# Designing a minibinder against a Tepidicella xavieri protein

The target is a putative nucleic acid-binding protein from Tepidicella xavieri, possibly a single domain of it. Its binding site is mostly helical, with hydrophobic and aromatic side chains set among charged ones. Every complex described here is a computed model, and every outcome a prediction rather than a measurement.

Target sequence: MASPPPRLPEVVIDASVSMTWLFQDRPGCKAAEQLFLDGYKSRRILHAPVLWLWESANVLQTYARKGHIMAADIPDLLRTFRYPRIVLDQVPDMHIQQSTLDIAMTTGLSYYDASYVELARRLNAHLATFDQPMKAAAHQLGVTCLDL

The starting binder, 73 residues long: MSKKEELDEEIEEAEEELDEVEDTNPQAAYQAYMRLVKKIERRVRAGDGDDDEGLLRQILRLFREIAKLFFGD

The two are predicted to dock like this:
């Protein structure tokens, strides 16, 4: 009798992962590509706080201002982020805000960076990031980081 | 000719155009890369999932080639 295939853990991504999809040829870029494809095929559920959308758009606007991409192409680049299924988090309630503040104060992360760690902890998800301070904070709090 | 075959031919044409200009100047290379990305995206949207992962991987690698035009790596 056939058993179902193993389920991959759900993953919170940050902007360092999505920028690696588009612009950075770095160690771990093949693992980031696989994460993109796993999200596209629904082999994994990817999550991000709404902040991730703001950060991604800001980076694209900055690149266009510097002349590294054409502003007319920004919608196509934003569409690329929509190929994988990325579940955006809820509007934070007071409990989420307090938990995020506690993480930031305990770990030294900015509040914005702490929101990624808070989401991963609340969802019992893995965290995917190339940011070393965020990885260190995740480990300190018992959040598993995806190996990139 | 099927829709997929027509789109595959458009991709081949865009690849040939890229080959002709990619070493000439950064603006022409950028435009050729973006044309190729858009053709591949049309193929992904028209497909039934049979090779869409390979096509998407190609798109991501083309974006990194675009980044090399302006960031040096």
């Amino acid at each position: 009798m056939a058993s179902p295939p193993p389920r991959l853990p759900e993953v919170v991504i940050d902007a360092s992962v999505s920028m690696t999809w588009l612009f950075q040829d770095r160690p771990g870029c093949k693992a980031a590509e696989q994460l993109f494809l796993d999200g596209y095929k629904s082999r994994r559920i990817l999550h991000a706080p709404v902040l991730w959308l703001w950060e991604s758009a800001n980076v694209l606007q900055t690149y266009a201002r510097k002349g590294h991409i054409m502003a007319a192409d920004i919608p196509d680049l934003l569409r690329t982020f929509r190929y994988p299924r990325i579940v955006l988090d809820q509007v934070p309630d007071m409990h989420i805000q307090q938990s995020t503040l506690d993480i930031a104060m305990t770990t030294g992360l900015s509040y914005y960076d702490a929101s990624y760690v808070e989401l991963a902890r609340r969802l019992n998800a893995h965290l995917a990031t190339f940011d070393q301070p965020m990885k260190a904070a995740a480990h300190q709090l018992g959040v598993t980081c995806l190996d990139l | 000719m099927s829709k997929k075959e027509e789109l595959d031919e458009e991709i081949e044409e865009a690849e040939e155009e890229l080959d002709e200009v990619e070493d000439t100047n950064p603006q022409a290379a950028y435009q050729a890369y973006m044309r190729l990305v858009k053709k591949i995206e049309r193929r992904v949207r028209a497909g039934d999932g049979d090779d869409d992962e390979g096509l998407l991987r190609q798109i991501l690698r083309l974006f990194r080639e675009i980044a090399k035009l302006f960031f040096g790596d």

The binder meets the site with its second helix, which includes Tyr30 and Arg45, and its third, which includes Asp52 and Phe71. Each mutant is made from the best design so far and compared with it.

## Charged and aromatic contacts on both helices

Is p.Glu41Lys + p.Glu53Tyr an upgrade? The binder's Glu41 sits near the like-charged target Asp76, while its Glu53 touches Leu37 and forms a salt bridge with Arg43. No, it is a predicted downgrade. Lys41 pairs with Asp76 and contacts Thr80 and Tyr83, but the binder's Lys38 loses its own bridge to Asp76. Tyr53 lies against the target's Leu37 and Lys41, giving up Arg43. The new charge pair may simply displace an old one, though either substitution could be responsible.

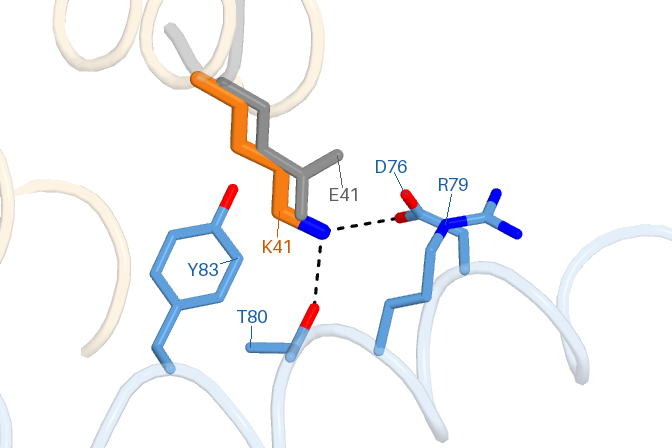
Position 41 in p.Glu41Lys near Asp76, Thr80 and Tyr83, with the old side chain gray, the new one orange and target residues blue. Dashes in these pictures mark polar contacts in a single prediction; the text follows the consensus of the predictions, so the two can differ.

Is p.Arg61Lys + p.Phe70Leu expected to increase affinity? On the third helix, Arg61 pairs with the target's Glu33 and Phe70 rests against His68. No; little change is expected. Lys61 finds no lasting partner, while Leu70 keeps the His68 contact. This suggests that neither the bridge from 61 nor a ring at 70 is essential.

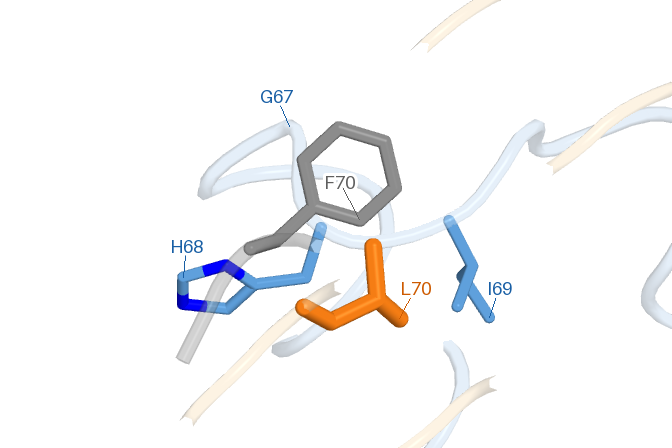
The p.Phe70Leu substitution beside the target's Gly67, His68 and Ile69.

What is the predicted outcome of p.Glu53Tyr + p.Ala67Tyr? Glu53 bridges to the target's Arg43, and the small Ala67 sits against Phe23. The model gives a large reduction in binding. Tyr53 trades the bridge for a hydrogen bond to Leu37's backbone, and Tyr67 still touches Phe23. A bulky ring may crowd a spot suited to alanine, but Tyr53 has now appeared in two weaker mutants and is also suspect.

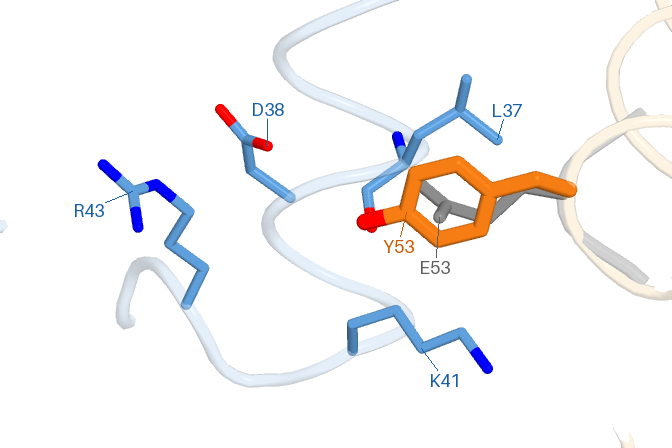
The p.Glu53Tyr substitution with the target's Leu37, Lys41 and Arg43.

True or false: p.Tyr30Phe binds about as well as the best design so far? The binder's Tyr30 lies against the target's Ile69 and Met70, hydrogen bonding to Met70's backbone and to Asp73. False; it is predicted to bind worse. Phe30 keeps the ring contacts but makes neither hydrogen bond. Since only the hydroxyl has been removed, those bonds are the likely loss.

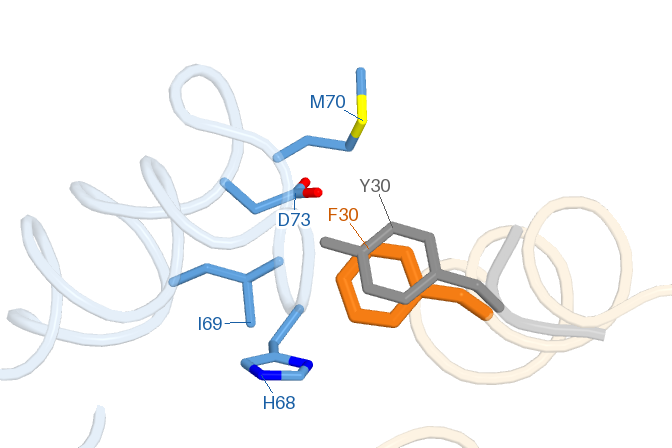
The p.Tyr30Phe substitution among the target's Ile69, Met70 and Asp73.

Is the p.Glu53Asp + p.Leu56Pro mutant the better binder? Glu53 reaches the target's Leu37 and Arg43, and Leu56 nestles among Phe36, Tyr40 and Tyr83. No, it is predicted to be far worse, and the model cannot place it reliably. Proline lacks the backbone NH that a helix needs, so it plausibly distorts the third helix, although the shorter Asp53 may contribute.

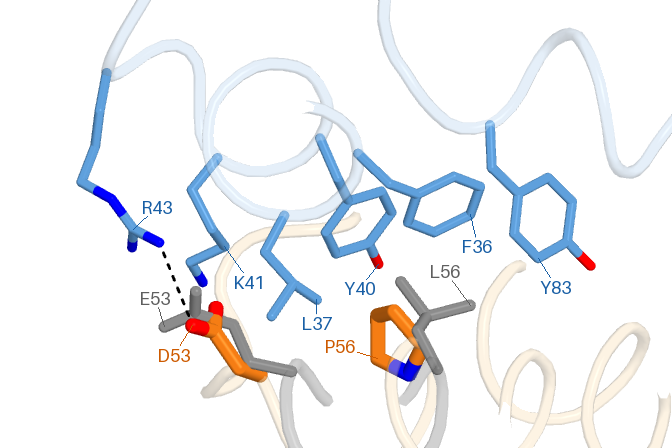
The p.Glu53Asp + p.Leu56Pro substitutions facing the target's Phe36, Tyr40, Arg43 and Tyr83.

Would p.Tyr30Leu + p.Phe70Met be an upgrade? Tyr30 engages the target's Ile69, Met70 and Asp73, with Phe70 on nearby His68. No, the prediction is a downgrade. The binder's Met70 touches Phe23 as well as His68, but Leu30 only grazes His68 and loses all of tyrosine's partners. Given the phenylalanine result, position 30 is the likelier cause.

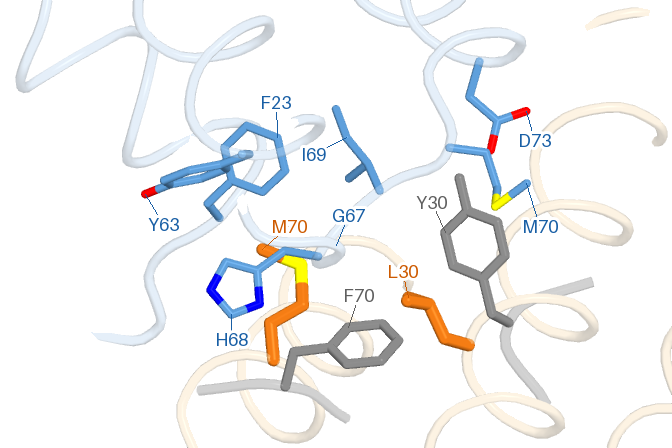
The p.Tyr30Leu + p.Phe70Met substitutions near the target's Phe23, His68, Met70 and Asp73.

## The third helix, from Glu33 to His68 of the target

Should we expect p.Arg57Ala to raise affinity? The binder's Arg57 lies along the target's Glu33 and Leu37 and forms a salt bridge with Glu33. No; no real change is expected. Ala57 scarcely reaches either residue. The bridge may be redundant, since the binder's Arg61 and Arg64 also pair with Glu33.

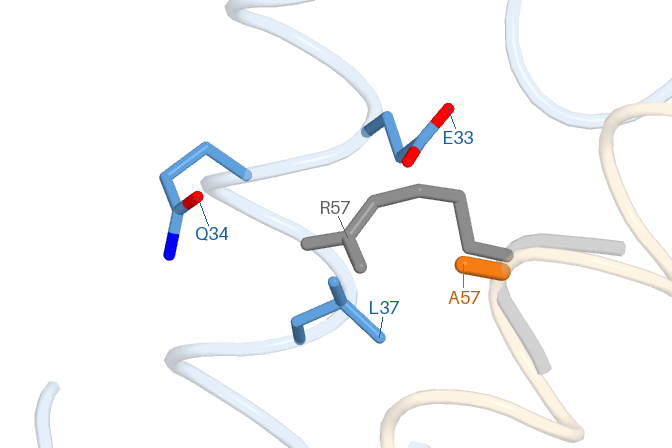
The p.Arg57Ala substitution opposite the target's Glu33, Gln34 and Leu37.

What does p.Leu56Tyr + p.Arg64Tyr do to binding? Leu56 occupies the target's aromatic patch of Phe36, Tyr40 and Tyr83, while Arg64 touches Gln24 and Asp25 and bridges to Glu33. A large reduction is predicted, with no trustworthy arrangement of the complex. Tyrosine may be too big for leucine's place, and at 64 it removes a charge facing acidic residues. The two effects cannot be separated.

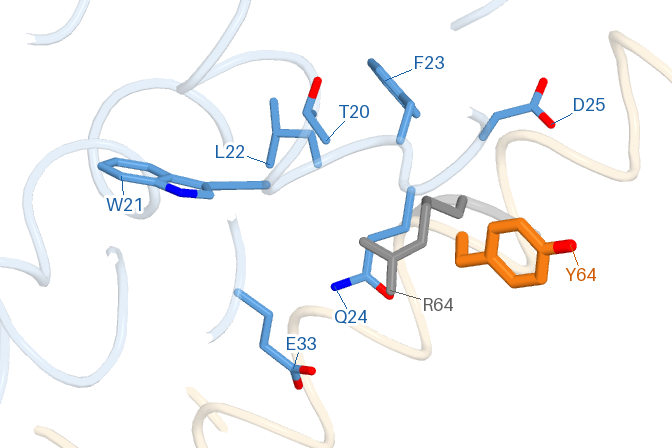
The p.Arg64Tyr substitution near the target's Gln24, Asp25 and Glu33.

Is it true that p.Arg57Ala + p.Phe70Ile leaves binding about the same? Again the old partners are the target's Glu33 and Leu37 for Arg57, and His68 for Phe70. It is false; this mutant is predicted to bind better and becomes the best design so far. Ala57 makes only glancing contact, Ile70 keeps His68, and the binder's Glu41 gains a bridge to Arg79. That bridge also appeared with Ala57 alone, which was neutral, so the gain probably needs Ile70, alone or in combination. The contacts do not show why.

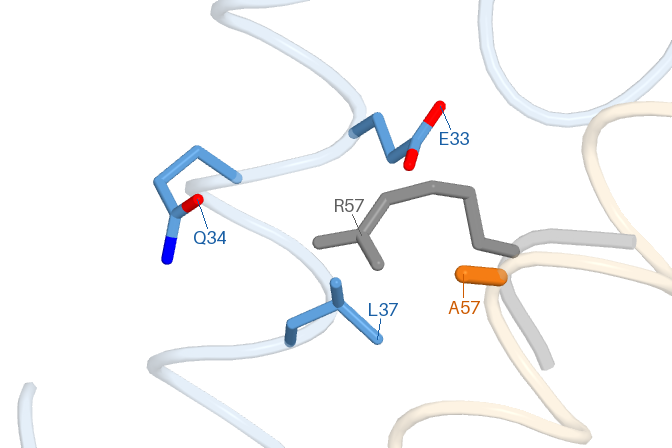
The p.Arg57Ala substitution beside the target's Glu33 and Leu37.

## Around the target's Tyr83 and Asp25

Does p.Arg45Asp make the better binder? Late in the second helix, Arg45 sits close to the target's Arg79, positive against positive. Yes, it is predicted better, and it is carried forward with Ala57 and Ile70. Asp45 forms a salt bridge with Arg82, and both touches and hydrogen bonds to Tyr83. The binder's Glu41 leaves Arg79 to hydrogen bond with Thr80 and Tyr83, and Val44 also meets Tyr83. Turning repulsion into attraction is the likely reason for the gain.

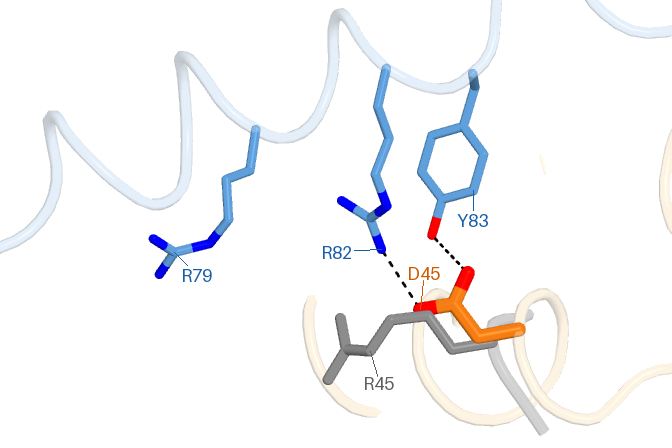
The p.Arg45Asp substitution with the target's Arg79, Arg82 and Tyr83.

Is p.Lys68Arg an upgrade? The binder's Lys68 paired with the target's Asp25 at the start, but has no stable partner in the best design so far. No, the model calls it a sidegrade, so Lys68 stays. Arg68 does bridge to Asp25, but a charge pair at the rim may gain little over contact with water.

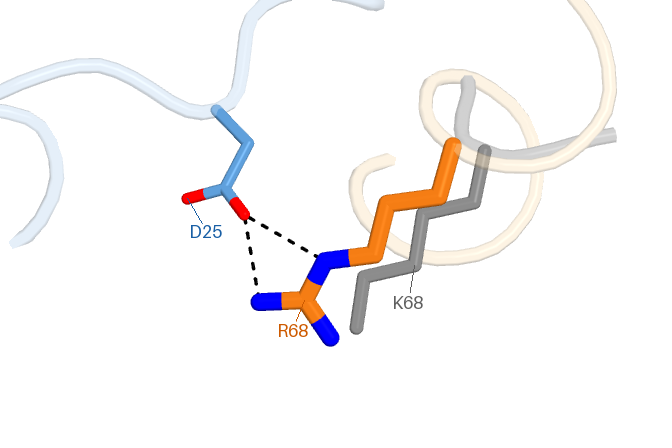
The p.Lys68Arg substitution near the target's Asp25.

Is p.Ile40Leu + p.Glu41Phe expected to tighten binding? The binder's Ile40 makes no consistent target contact, while Glu41 hydrogen bonds to Thr80 and Tyr83. No; affinity is expected to hold level. Leu40 also stays clear, Phe41 lies against Arg79, Thr80 and Tyr83, and the binder's Asp45 switches from Arg82 to Arg79. Nonpolar contact may make up for the lost hydrogen bonds.

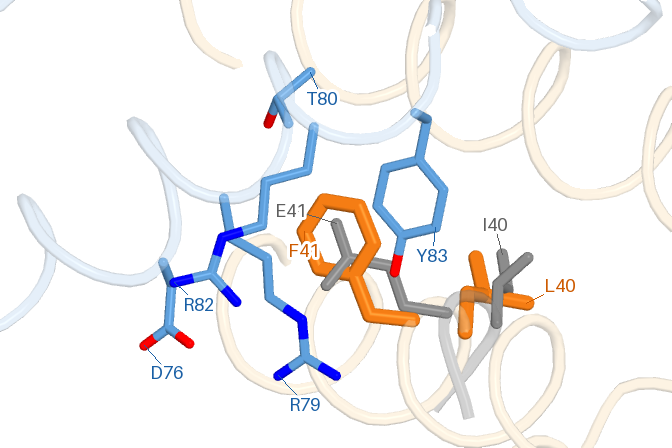
The p.Ile40Leu + p.Glu41Phe substitutions by the target's Arg79, Thr80 and Tyr83.

What outcome is predicted for p.Glu41Phe + p.Phe71Asp? Glu41 engages the target's Thr80 and Tyr83, and Phe71, at the end of the third helix, rests on Tyr63 and His68. There is no meaningful shift. Phe41 settles as before, and Asp71 does not engage the target. The binder's Ile70 now reaches Tyr63, perhaps covering for the missing ring.

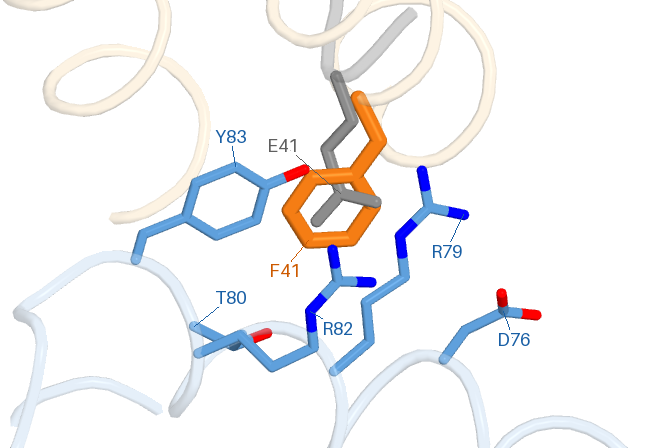
The p.Glu41Phe substitution facing the target's Arg79, Thr80 and Tyr83.

## The ends of the third helix and the face of the second

True or false: p.Asp52Val + p.Phe71Thr binds about as well as the best design so far? The binder's Asp52 touches and hydrogen bonds to the target's Tyr40, while Phe71 contacts Tyr63 and His68. False; the model has it binding worse. Val52 still touches Tyr40 but cannot hydrogen bond through its side chain, and Thr71 has no regular partner. Because losing Phe71 was tolerated in the previous mutant, suspicion falls on Val52, which is also a poor helix former.

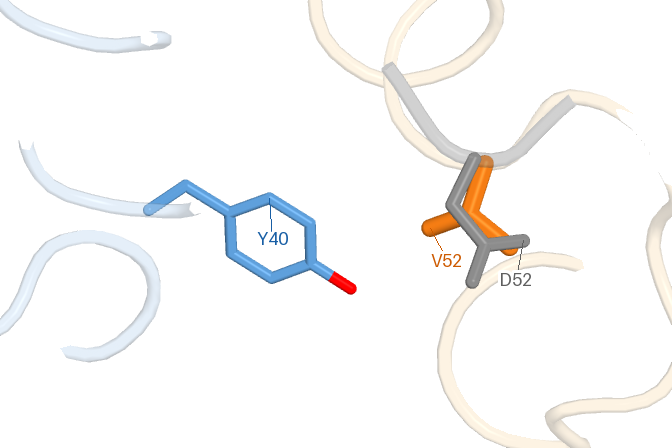
The p.Asp52Val substitution against the target's Tyr40.

Is p.Lys38Arg + p.Glu41Phe predicted to be the better binder? Lys38 bridges to the target's Asp76, and Glu41 bonds with Thr80 and Tyr83. No, it is predicted to be comparable. Arg38 pairs with both Asp73 and Asp76, preserving the charge match, and Phe41 lies on Thr80 and Tyr83. The binder's Asp52 loses its hydrogen bond to Tyr40 here, so that bond alone may not explain the valine mutant.

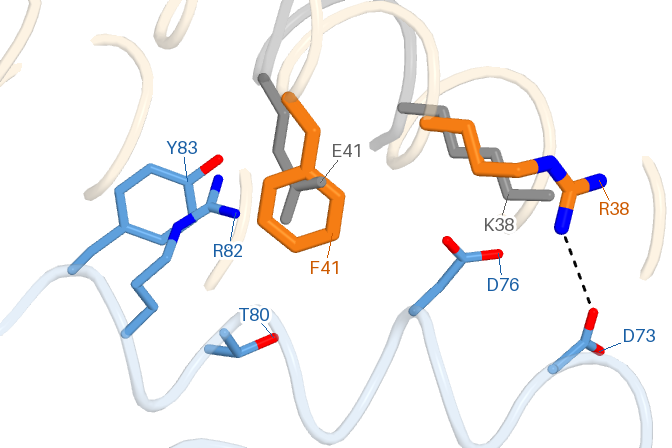
The p.Lys38Arg + p.Glu41Phe substitutions near the target's Asp73, Asp76, Thr80 and Tyr83.

Does p.Glu41Gln + p.Lys68Glu count as an upgrade? Glu41 contacts the target's Thr80 and Tyr83, while Lys68 has no settled partner. No, it is more of a sidegrade in the prediction. Gln41 keeps both contacts and hydrogen bonds to Asp76's backbone, while Glu68 brings a negative charge near Asp25. With lysine, arginine and glutamate all tolerated, charge at 68 seems to matter little.

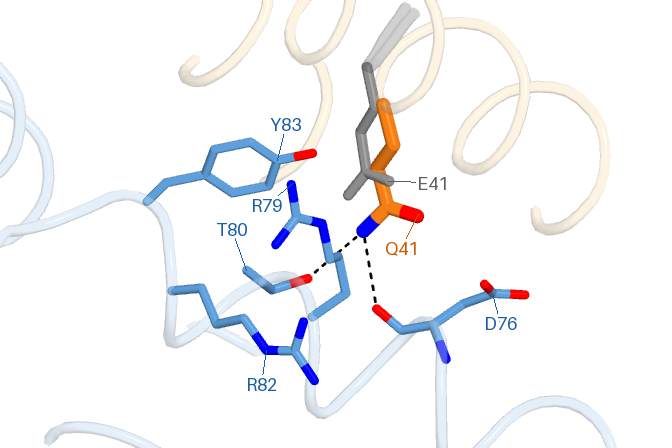
The p.Glu41Gln substitution among the target's Asp76, Thr80 and Tyr83.

Should p.Tyr30Lys + p.Lys38Arg increase affinity? Tyr30 holds the target's Ile69, Met70 and Asp73, and Lys38 pairs with Asp76. No; a large decrease is expected. Lys30 abandons Ile69 and Met70 to bridge with Asp73 and Asp76, Arg38 is left without a partner, and the binder's Met34 loses Asp73. Arg38 was tolerated earlier, so the likelier cause is that salt bridges cannot replace tyrosine's ring and hydroxyl.

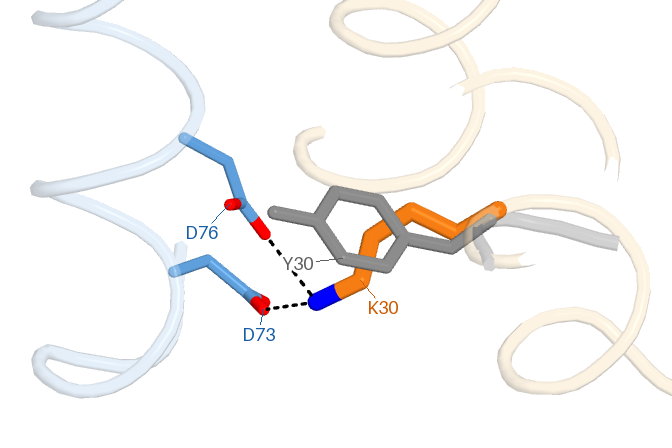
The p.Tyr30Lys substitution near the target's Asp73 and Asp76, with the old binder laid onto the new pose.

What is the binding outcome of p.Phe71Asp by itself? The binder's Phe71 lies against the target's Tyr63 and His68. No meaningful shift is predicted. Asp71 makes no lasting contact, and Ile70 again picks up Tyr63. This terminal ring appears dispensable, at least with isoleucine next door.

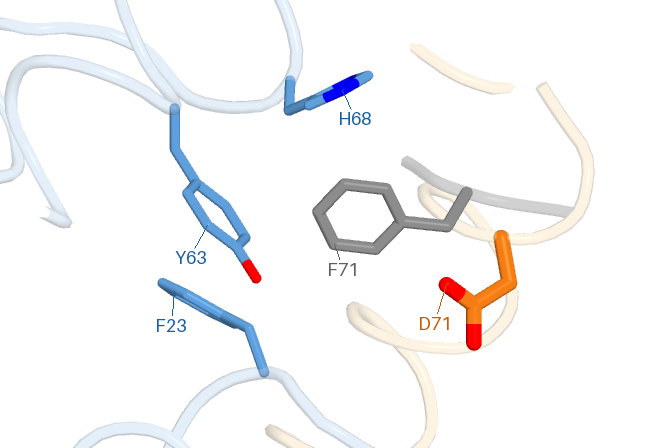
The p.Phe71Asp substitution near the target's Phe23, Tyr63 and His68.

## The whole interface

The best design overall carries p.Arg45Asp + p.Arg57Ala + p.Phe70Ile. It is predicted to bind better than the starting design, with a confidently modelled interface.

Its sequence: MSKKEELDEEIEEAEEELDEVEDTNPQAAYQAYMRLVKKIERRVDAGDGDDDEGLLAQILRLFREIAKLIFGD

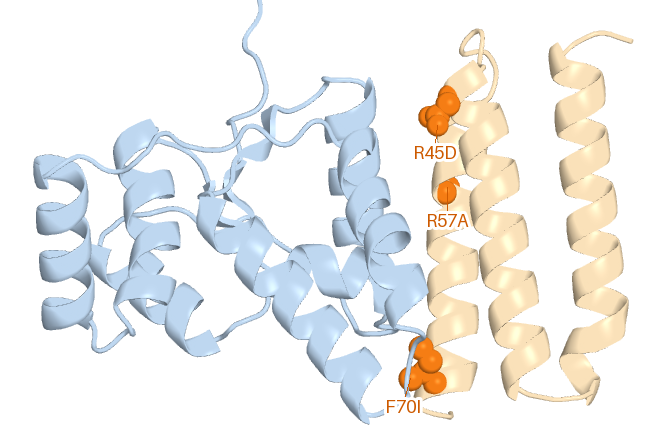
The final complex, with the target pale blue, the binder pale orange and side chains that differ from the start as orange spheres.

So what does this target want from a binder? On the second helix, the predictions favor tyrosine at 30, with its ring against the target's Ile69 and Met70 and its hydroxyl available for hydrogen bonds. They favor an acid at 45, facing Arg79 and Arg82. Lysine or arginine at 38 suits Asp76, and position 41 accepts glutamate, glutamine or phenylalanine.

On the third helix, they favor keeping Leu56 in the target's aromatic patch, a small residue at 67, and Asp52, Glu53 and Arg64, though each was changed only alongside another substitution. Leu60 and Phe63 make central hydrophobic contacts but were never varied. Isoleucine at 70 is favored in company with Ala57, while positions 57, 61, 68 and 71 look forgiving.

The predictions argue against replacing Tyr30, putting a positive charge at 45, or introducing proline or bulky tyrosines along the third helix's binding face. They also warn against judging a substitution by its new salt bridges, since several mutants gained one with no improvement in predicted binding.